Editing a minibinder against a YHS domain-containing protein

The target is a YHS domain-containing protein from Flavobacteriia.

Target sequence: MRKFIIIILAFVSFGINAQQTDYNLKKGYAAEGYDVTEYFNNKAVEGHKDFTHAYDGVKFKFANQANLDKFKANPTQFLPQYGGYCAYAVADKGKKVGVDPETFEIRDGKLYLFYNSWGNNTLENWTEEGPEKLKAQADAAWAKVQYEKS

Starting binder: NLEKELDKDPEYRIIRKRMRKIAQKMMIFIMIKYPGKMNDPIVKKIMKILQKINWPLRGPDDDDDDEDTKLYKKLQKKLQQ

Here is the predicted structure of the unmutated complex.
């Protein structure tokens, strides 16, 4: 009796404390199915269906096995900021909007993705308005919305 | 924040979707009718206003596959040639 209660309480406590960061998913994949490791080589490269990995309940695609293995070795190094939502929109009142996976910035070792459609390139807005200021705003706004489902 | 709360309102979202579609059709019209004026400062200001109106809705409203978006991409490629 006592041993089962301890196991149940441990299991319940583990489940109660699990909160999952919201990610911008397209067809079930983060980063529009792009290989998050390749952004750190300053390239936007589509992942391949044969090289997938789930991290923290979120699926990622990679261009090849080597990139998949690199991600598995240190996943947190490659995660897009703000769940892969547009960093500019998050800085602007915590809005969660989609991105163009070809429009990105690596800043201080972190991956930022941006909306870019209909001639509205928000990476340009981010750069013009001050990326360090907007990063601080986005970090503060993300803390408030990171667990909300879109 | 009032804007965040409005973005969840179904009636507001319908109005925003209609406004976005109007803005898209206006941008397409300008690109078709005045292709040689796309660098004109007044046209650029008008396009920027329309782009702000076309700002995406909060949440999973991804419509990259719609006909107007496909037409915009085709026109953009043609204007870049």
């Amino acid at each position: 009796m006592r041993k089962f209660i301890i196991i149940i309480l441990a299991f319940v406590s583990f489940g109660i404390n699990a909160q999952q960061t919201d990610y911008n998913l397209k067809k079930g994949y983060a980063a529009e199915g792009y290989d998050v490791t390749e952004y750190f080589n300053n390239k936007a490269v589509e992942g391949h269906k044969d090289f997938t990995h789930a991290y923290d309940g979120v699926k990622f695609k990679f261009a090849n096995q080597a990139n998949l293995d690199k991600f598995k070795a240190n996943p947190t190094q490659f995660l897009p900021q703000y769940g892969g939502y547009c960093a500019y929109a998050v800085a602007d009142k915590g809005k969660k909007v989609g991105v163009d996976p070809e429009t990105f910035e690596i800043r201080d070792g972190k991956l930022y993705l941006f909306y870019n459609s209909w001639g509205n390139n928000t990476l340009e807005n981010w750069t013009e308005e001050g990326p360090e200021k907007l990063k601080a705003q986005a970090d503060a706004a993300w803390a408030k919305v990171q667990y909300e489902k879109s | 924040n009032l804007e965040k709360e409005l973005d969840k309102d179904p009636e507001y979202r319908i109005i925003r979707k209609r406004m976005r579609k109007i803005a898209q059709k206006m941008m397409i019209f300008i690109m078709i009718k005045y292709p040689g004026k796309m660098n004109d400062p007044i046209v650029k200001k008008i396009m920027k206003i329309l782009q702000k109106i076309n700002w995406p809705l909060r949440g999973p409203d991804d419509d990259d596959d719609d006909e107007d978006t496909k037409l915009y991409k085709k026109l953009q490629k043609k204007l870049q040639q």

Every structure and binding effect described here was computed rather than measured.

The first mutant changed binder glutamine 24 to valine and glutamine 51 to serine. Owing to these edits, the modelled complex weakened greatly. Both glutamines had rested against target Trp118, and Gln51 had also hydrogen-bonded to its backbone and touched Gly119 and Asn120. Shorter side chains may have left that loop unsupported, but the mutant could not be placed reliably enough to tell.

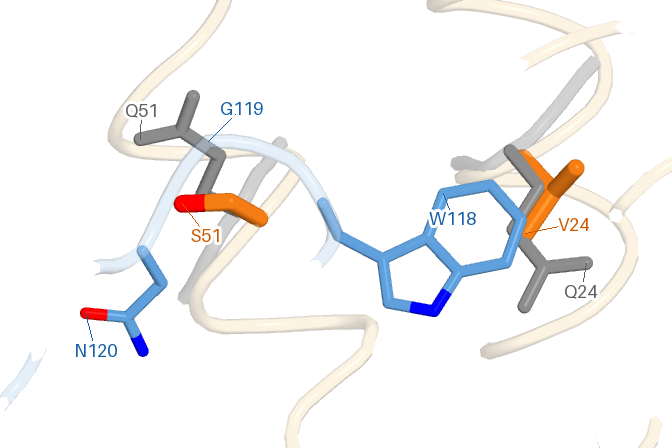
Glutamine 24 to valine and glutamine 51 to serine near target Trp118, Gly119 and Asn120, with old side chains gray, new ones orange and target residues blue. In every panel, a dashed line is a polar contact in that particular model; the description keeps to bonds found in a majority of the models.

After changing glutamate 3 to serine and aspartate 68 to lysine, the binder showed about the same predicted affinity as the parent, still the starting design. Ser3 gave up the salt bridges to target Lys93 and Lys95, while Lys68 lay against target Trp118 as the aspartate had. Neither acid seemed essential.

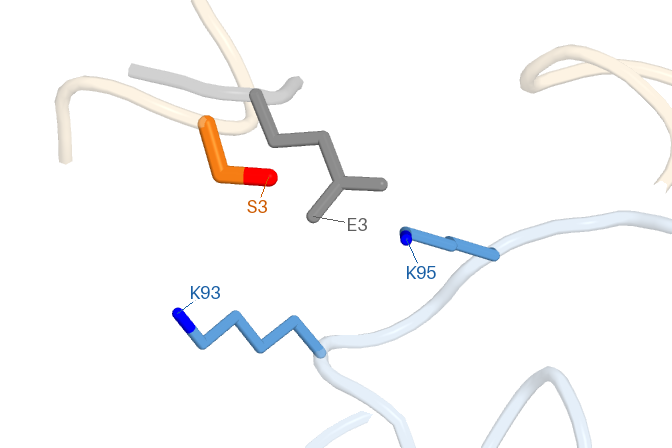
Glutamate 3 to serine beside target Lys93 and Lys95.

The binder with glutamine 51 to tryptophan and proline 56 to valine was predicted to underperform the parent badly. Trp51 still touched target Gly119 and Asn120 but lost Trp118. Val56 traded proline's contacts with target Val97 and Tyr115 for a backbone hydrogen bond to Lys93, and the binder shifted. The bulky indole may have fitted poorly, though either edit could have been responsible.

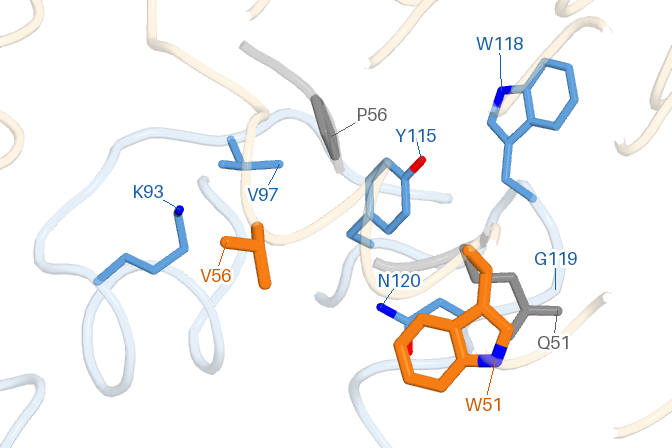
Glutamine 51 to tryptophan and proline 56 to valine, with target Lys93, Val97, Tyr115 and the Trp118 loop.

With glutamine 24 to glutamate alone, the modelled complex held together about as well as before. The two side chains are nearly the same shape, and Glu24 kept the contact with target Trp118, so the added charge appeared tolerable.

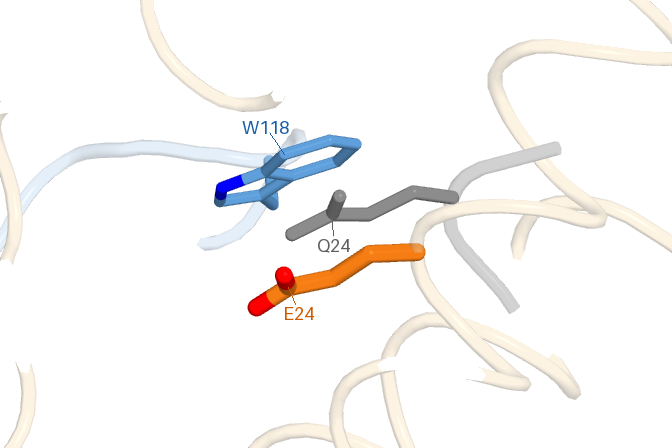
Glutamine 24 to glutamate against target Trp118.

After proline 56 to aspartate and aspartate 64 to tyrosine, the binder gained predicted affinity over the parent. It settled into a shifted position, with Asp56 forming a salt bridge to target Lys93. Asp64, in a binder loop, had only grazed target Lys26. Tyr64 instead lay across target Gly98, Val99, Asp100, Tyr115 and Ser117 and hydrogen-bonded to the backbones of Asp100 and Asn116. A ring with a hydroxyl can cover surface while satisfying polar groups, which plausibly helped, although the edits came together. This mutant became the parent.

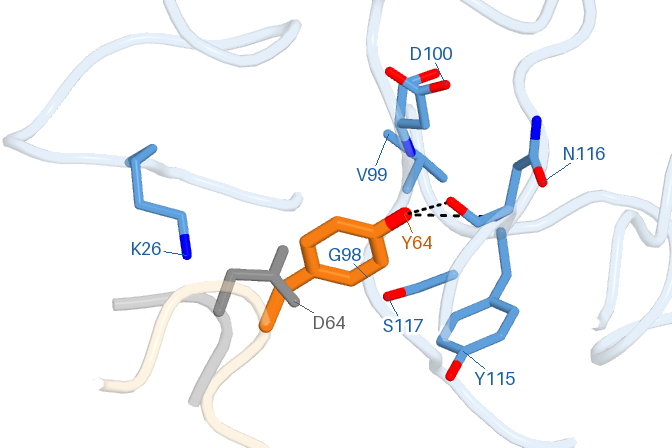
Aspartate 64 to tyrosine near target Gly98, Val99, Asp100 and Tyr115, with the old binder laid onto the new pose.

The binder with glutamine 24 to methionine and tyrosine 72 to arginine fell far short of the parent in predicted binding. Both new residues still touched target Trp118, but Arg72 lacked the tyrosine's hydrogen bond to the Gly119 backbone, and binder Thr69 lost its bond to Trp118. The loop may need those polar anchors, though the methionine could also have contributed.

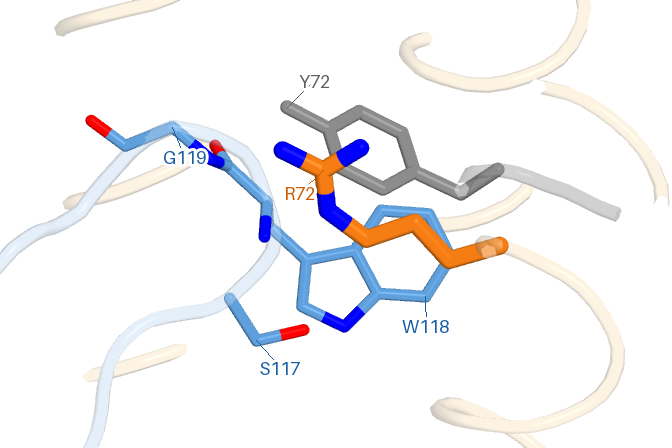
Tyrosine 72 to arginine beside target Ser117, Trp118 and Gly119.

Changing glutamate 3 to tyrosine left the complex's predicted strength about where it was. The salt bridge to target Lys95 gave way to packing against Lys93 and Lys95 and a hydrogen bond to Lys93. As with serine, the position seemed accommodating.

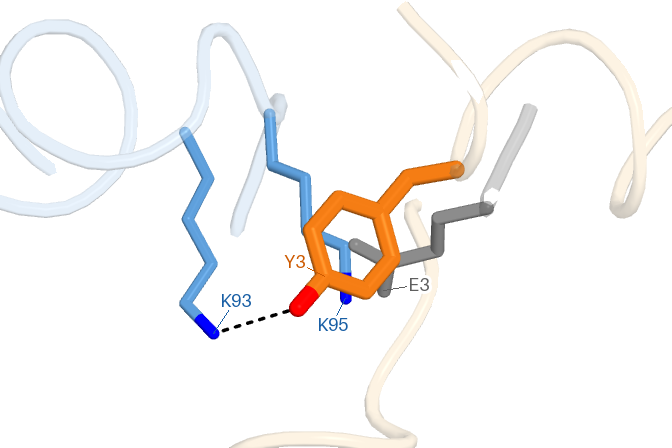
Glutamate 3 to tyrosine beside target Lys93 and Lys95.

After isoleucine 14 to lysine, predicted affinity was on a par with the parent's. Neither residue, on the binder's second helix, made lasting contact with the target, which probably explains the indifference.

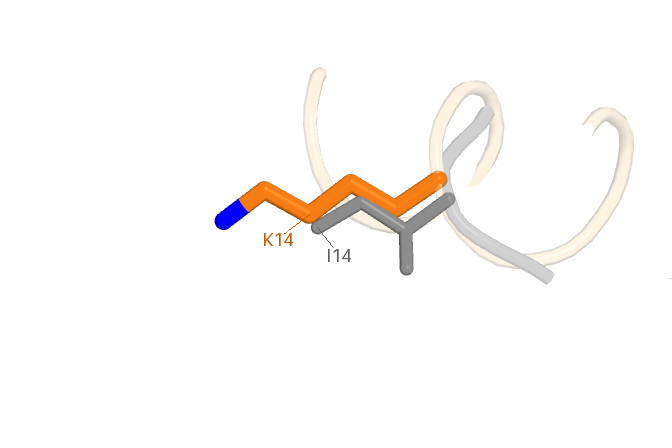
Isoleucine 14 to lysine, with no target residue close enough to draw.

The binder with asparagine 54 to tryptophan and aspartate 65 to asparagine was predicted to bind far less well than the parent. Asn54 had only brushed target Tyr115 and Trp118, and Asp65 had sat near the like-charged target Glu32. Removing that repulsion should have been harmless, so crowding by the tryptophan is a reasonable guess, but no dependable binding position emerged to check it.

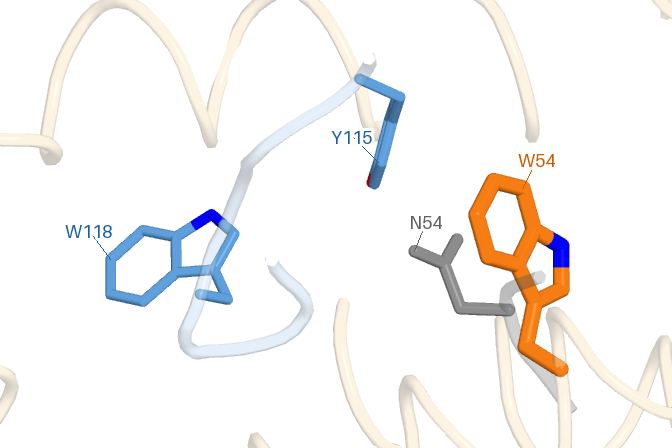
Asparagine 54 to tryptophan near target Tyr115 and Trp118.

Owing to tryptophan 55 to serine and aspartate 68 to methionine, the modelled complex weakened sharply. Trp55, on the binder's third helix, had packed against target Tyr88, Ala89, Val97, Tyr115 and Thr122, whereas Ser55 offered only a hydrogen bond to Asn120. Met68 kept its contact with target Trp118, so the vacated, largely nonpolar patch was the likelier cause.

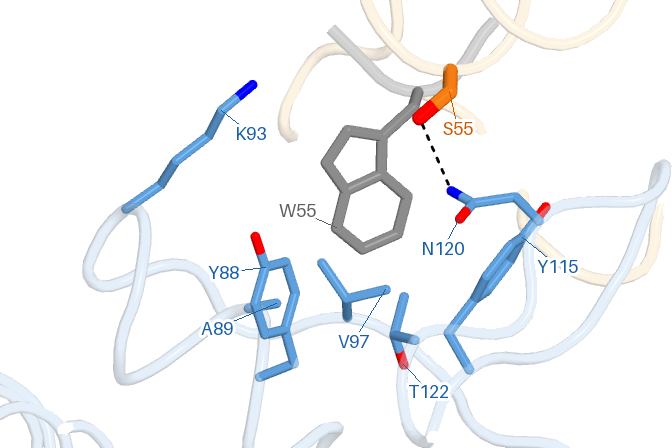
Tryptophan 55 to serine among target Tyr88, Ala89, Val97, Tyr115, Asn120 and Thr122.

After lysine 4 to arginine and glutamine 51 to methionine, predicted affinity rose above the parent's. Lys4 had hardly reached target Glu148, but the longer Arg4 formed a salt bridge with it and leaned on Val145. Met51 lost glutamine's hydrogen bond yet still packed on target Trp118 and Gly119. An unbranched, flexible chain may fit there better than the small serine or bulky tryptophan tried earlier. Both edits were carried forward.

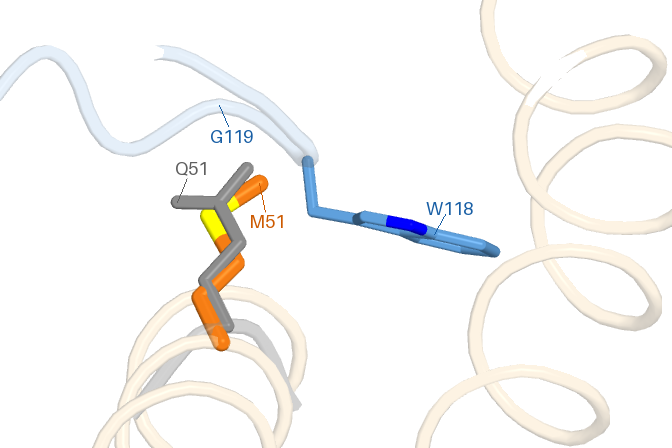
Glutamine 51 to methionine against target Trp118 and Gly119.

The binder with glutamate 3 to glutamine and tryptophan 55 to isoleucine underperformed the parent in the prediction. Gln3 kept a hydrogen bond to target Lys95 in place of the salt bridge, while Ile55 left the tryptophan's patch and touched only target Asn120. Since position 3 had tolerated other edits, this suggested that position 55 needed a broad ring as well as hydrophobicity.

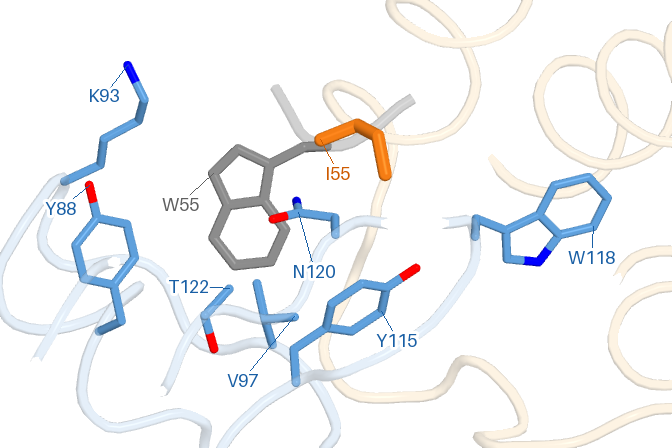
Tryptophan 55 to isoleucine near target Tyr88, Val97, Tyr115, Asn120 and Thr122.

Owing to arginine 58 to valine, the modelled complex strengthened. This loop residue kept its backbone hydrogen bond to target Lys95 and its contact with Val97, but no longer touched Tyr115. Elsewhere, binder Asp7 gained a salt bridge to Lys95 and Asn54 packed on target Trp118. A compact, neutral side chain may suit this lysine-rich stretch of the target better than another positive charge. This mutant became the parent.

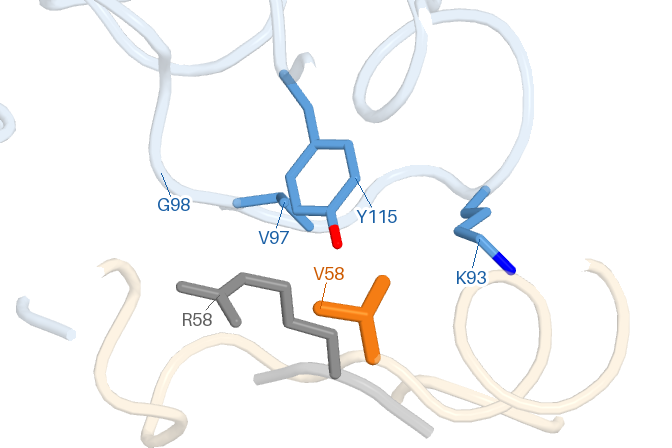
Arginine 58 to valine near target Lys93, Val97, Gly98 and Tyr115.

After isoleucine 28 to leucine, the binder's expected affinity was about level with the parent's. Both isomers packed on target Trp118, so the exact branching seemed unimportant.

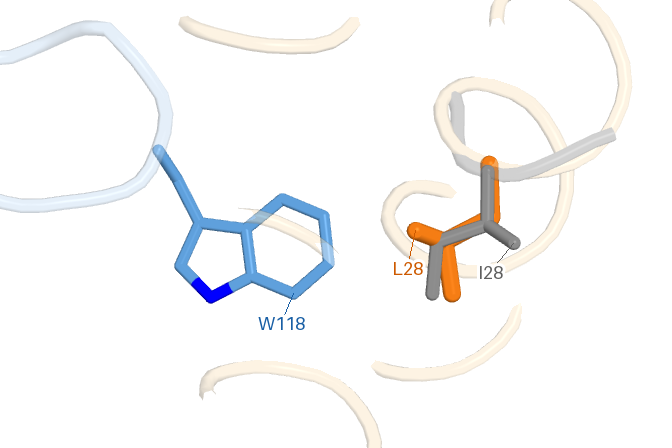
Isoleucine 28 to leucine against target Trp118.

The binder with arginine 4 to lysine and threonine 69 to serine roughly matched the parent in predicted binding. Ser69 preserved the hydrogen bond and packing with target Trp118, while Lys4 lost hold of target Val145 and Glu148. Losing those contacts at little cost hinted that Met51 had mattered more in the earlier pair, though it was never tested alone.

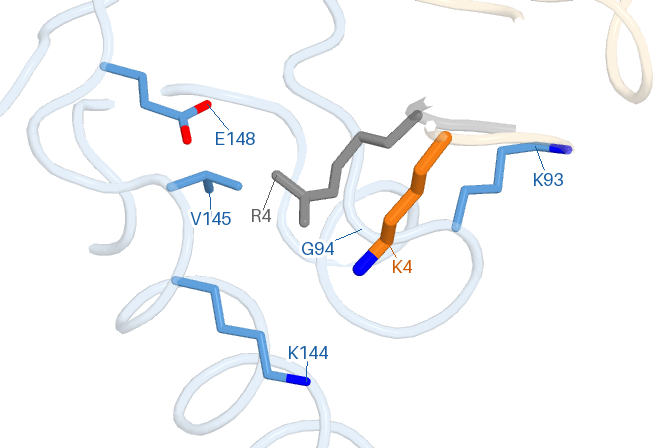
Arginine 4 to lysine near target Lys144, Val145 and Glu148.

Owing to tyrosine 64 to asparagine, the modelled complex weakened greatly. The ring had lain on target Gly98 and Tyr115, whereas Asn64 found no stable contact, and binder Asn54 also lost its hydrogen bond to Tyr115. This single edit supported the idea that the tyrosine anchors its loop, which the similarly short aspartate had not done either.

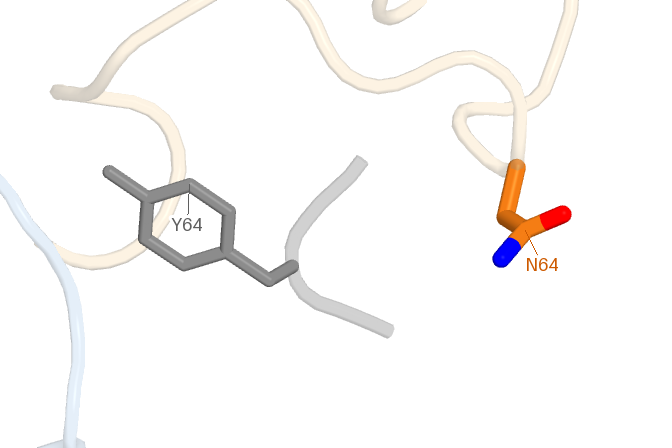
Tyrosine 64 to asparagine, with the old binder laid onto the new pose and no target residue close enough to draw.

The best design was therefore the mutant that introduced Val58, which also carried Arg4, Met51, Asp56 and Tyr64. It was predicted to bind far better than the starting design, and its interface was modelled with confidence.

Final binder: NLERELDKDPEYRIIRKRMRKIAQKMMIFIMIKYPGKMNDPIVKKIMKILMKINWDLVGPDDDYDDEDTKLYKKLQKKLQQ

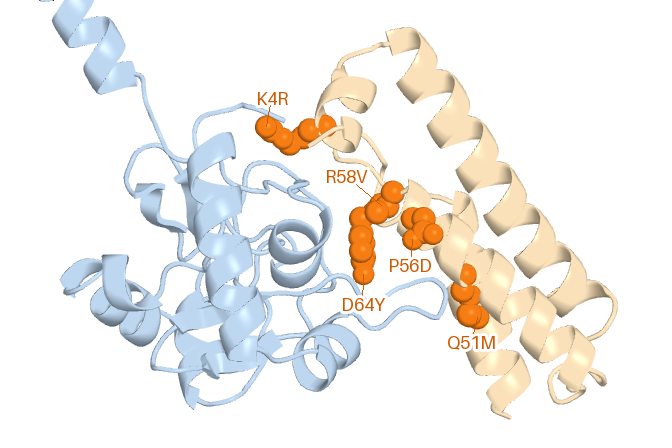
The final complex, with the target pale blue, the binder pale orange and the side chains that differ from the start as orange spheres.

The predictions favor a binder with two aromatic anchors: Trp55 on the patch formed by target Tyr88, Ala89, Tyr115 and Thr122, and Tyr64 across target Gly98 and Tyr115. They also favor surrounding target Trp118 with binder residues 24, 27, 28, 54, 68, 69 and 72, keeping a hydroxyl at 69 and a tyrosine at 72 to bond with that loop. Methionine suited position 51 beside target Gly119, and a compact, neutral valine suited position 58 beside Val97. Aspartate at 56 accompanied a predicted gain but was never isolated, and positions 3, 4 and 14 looked permissive. The edits to avoid are smaller side chains at 55 or 64 and, on the less certain evidence of paired edits, tryptophan at 51 or 54, shortening 24 and 51 together, and arginine at 72.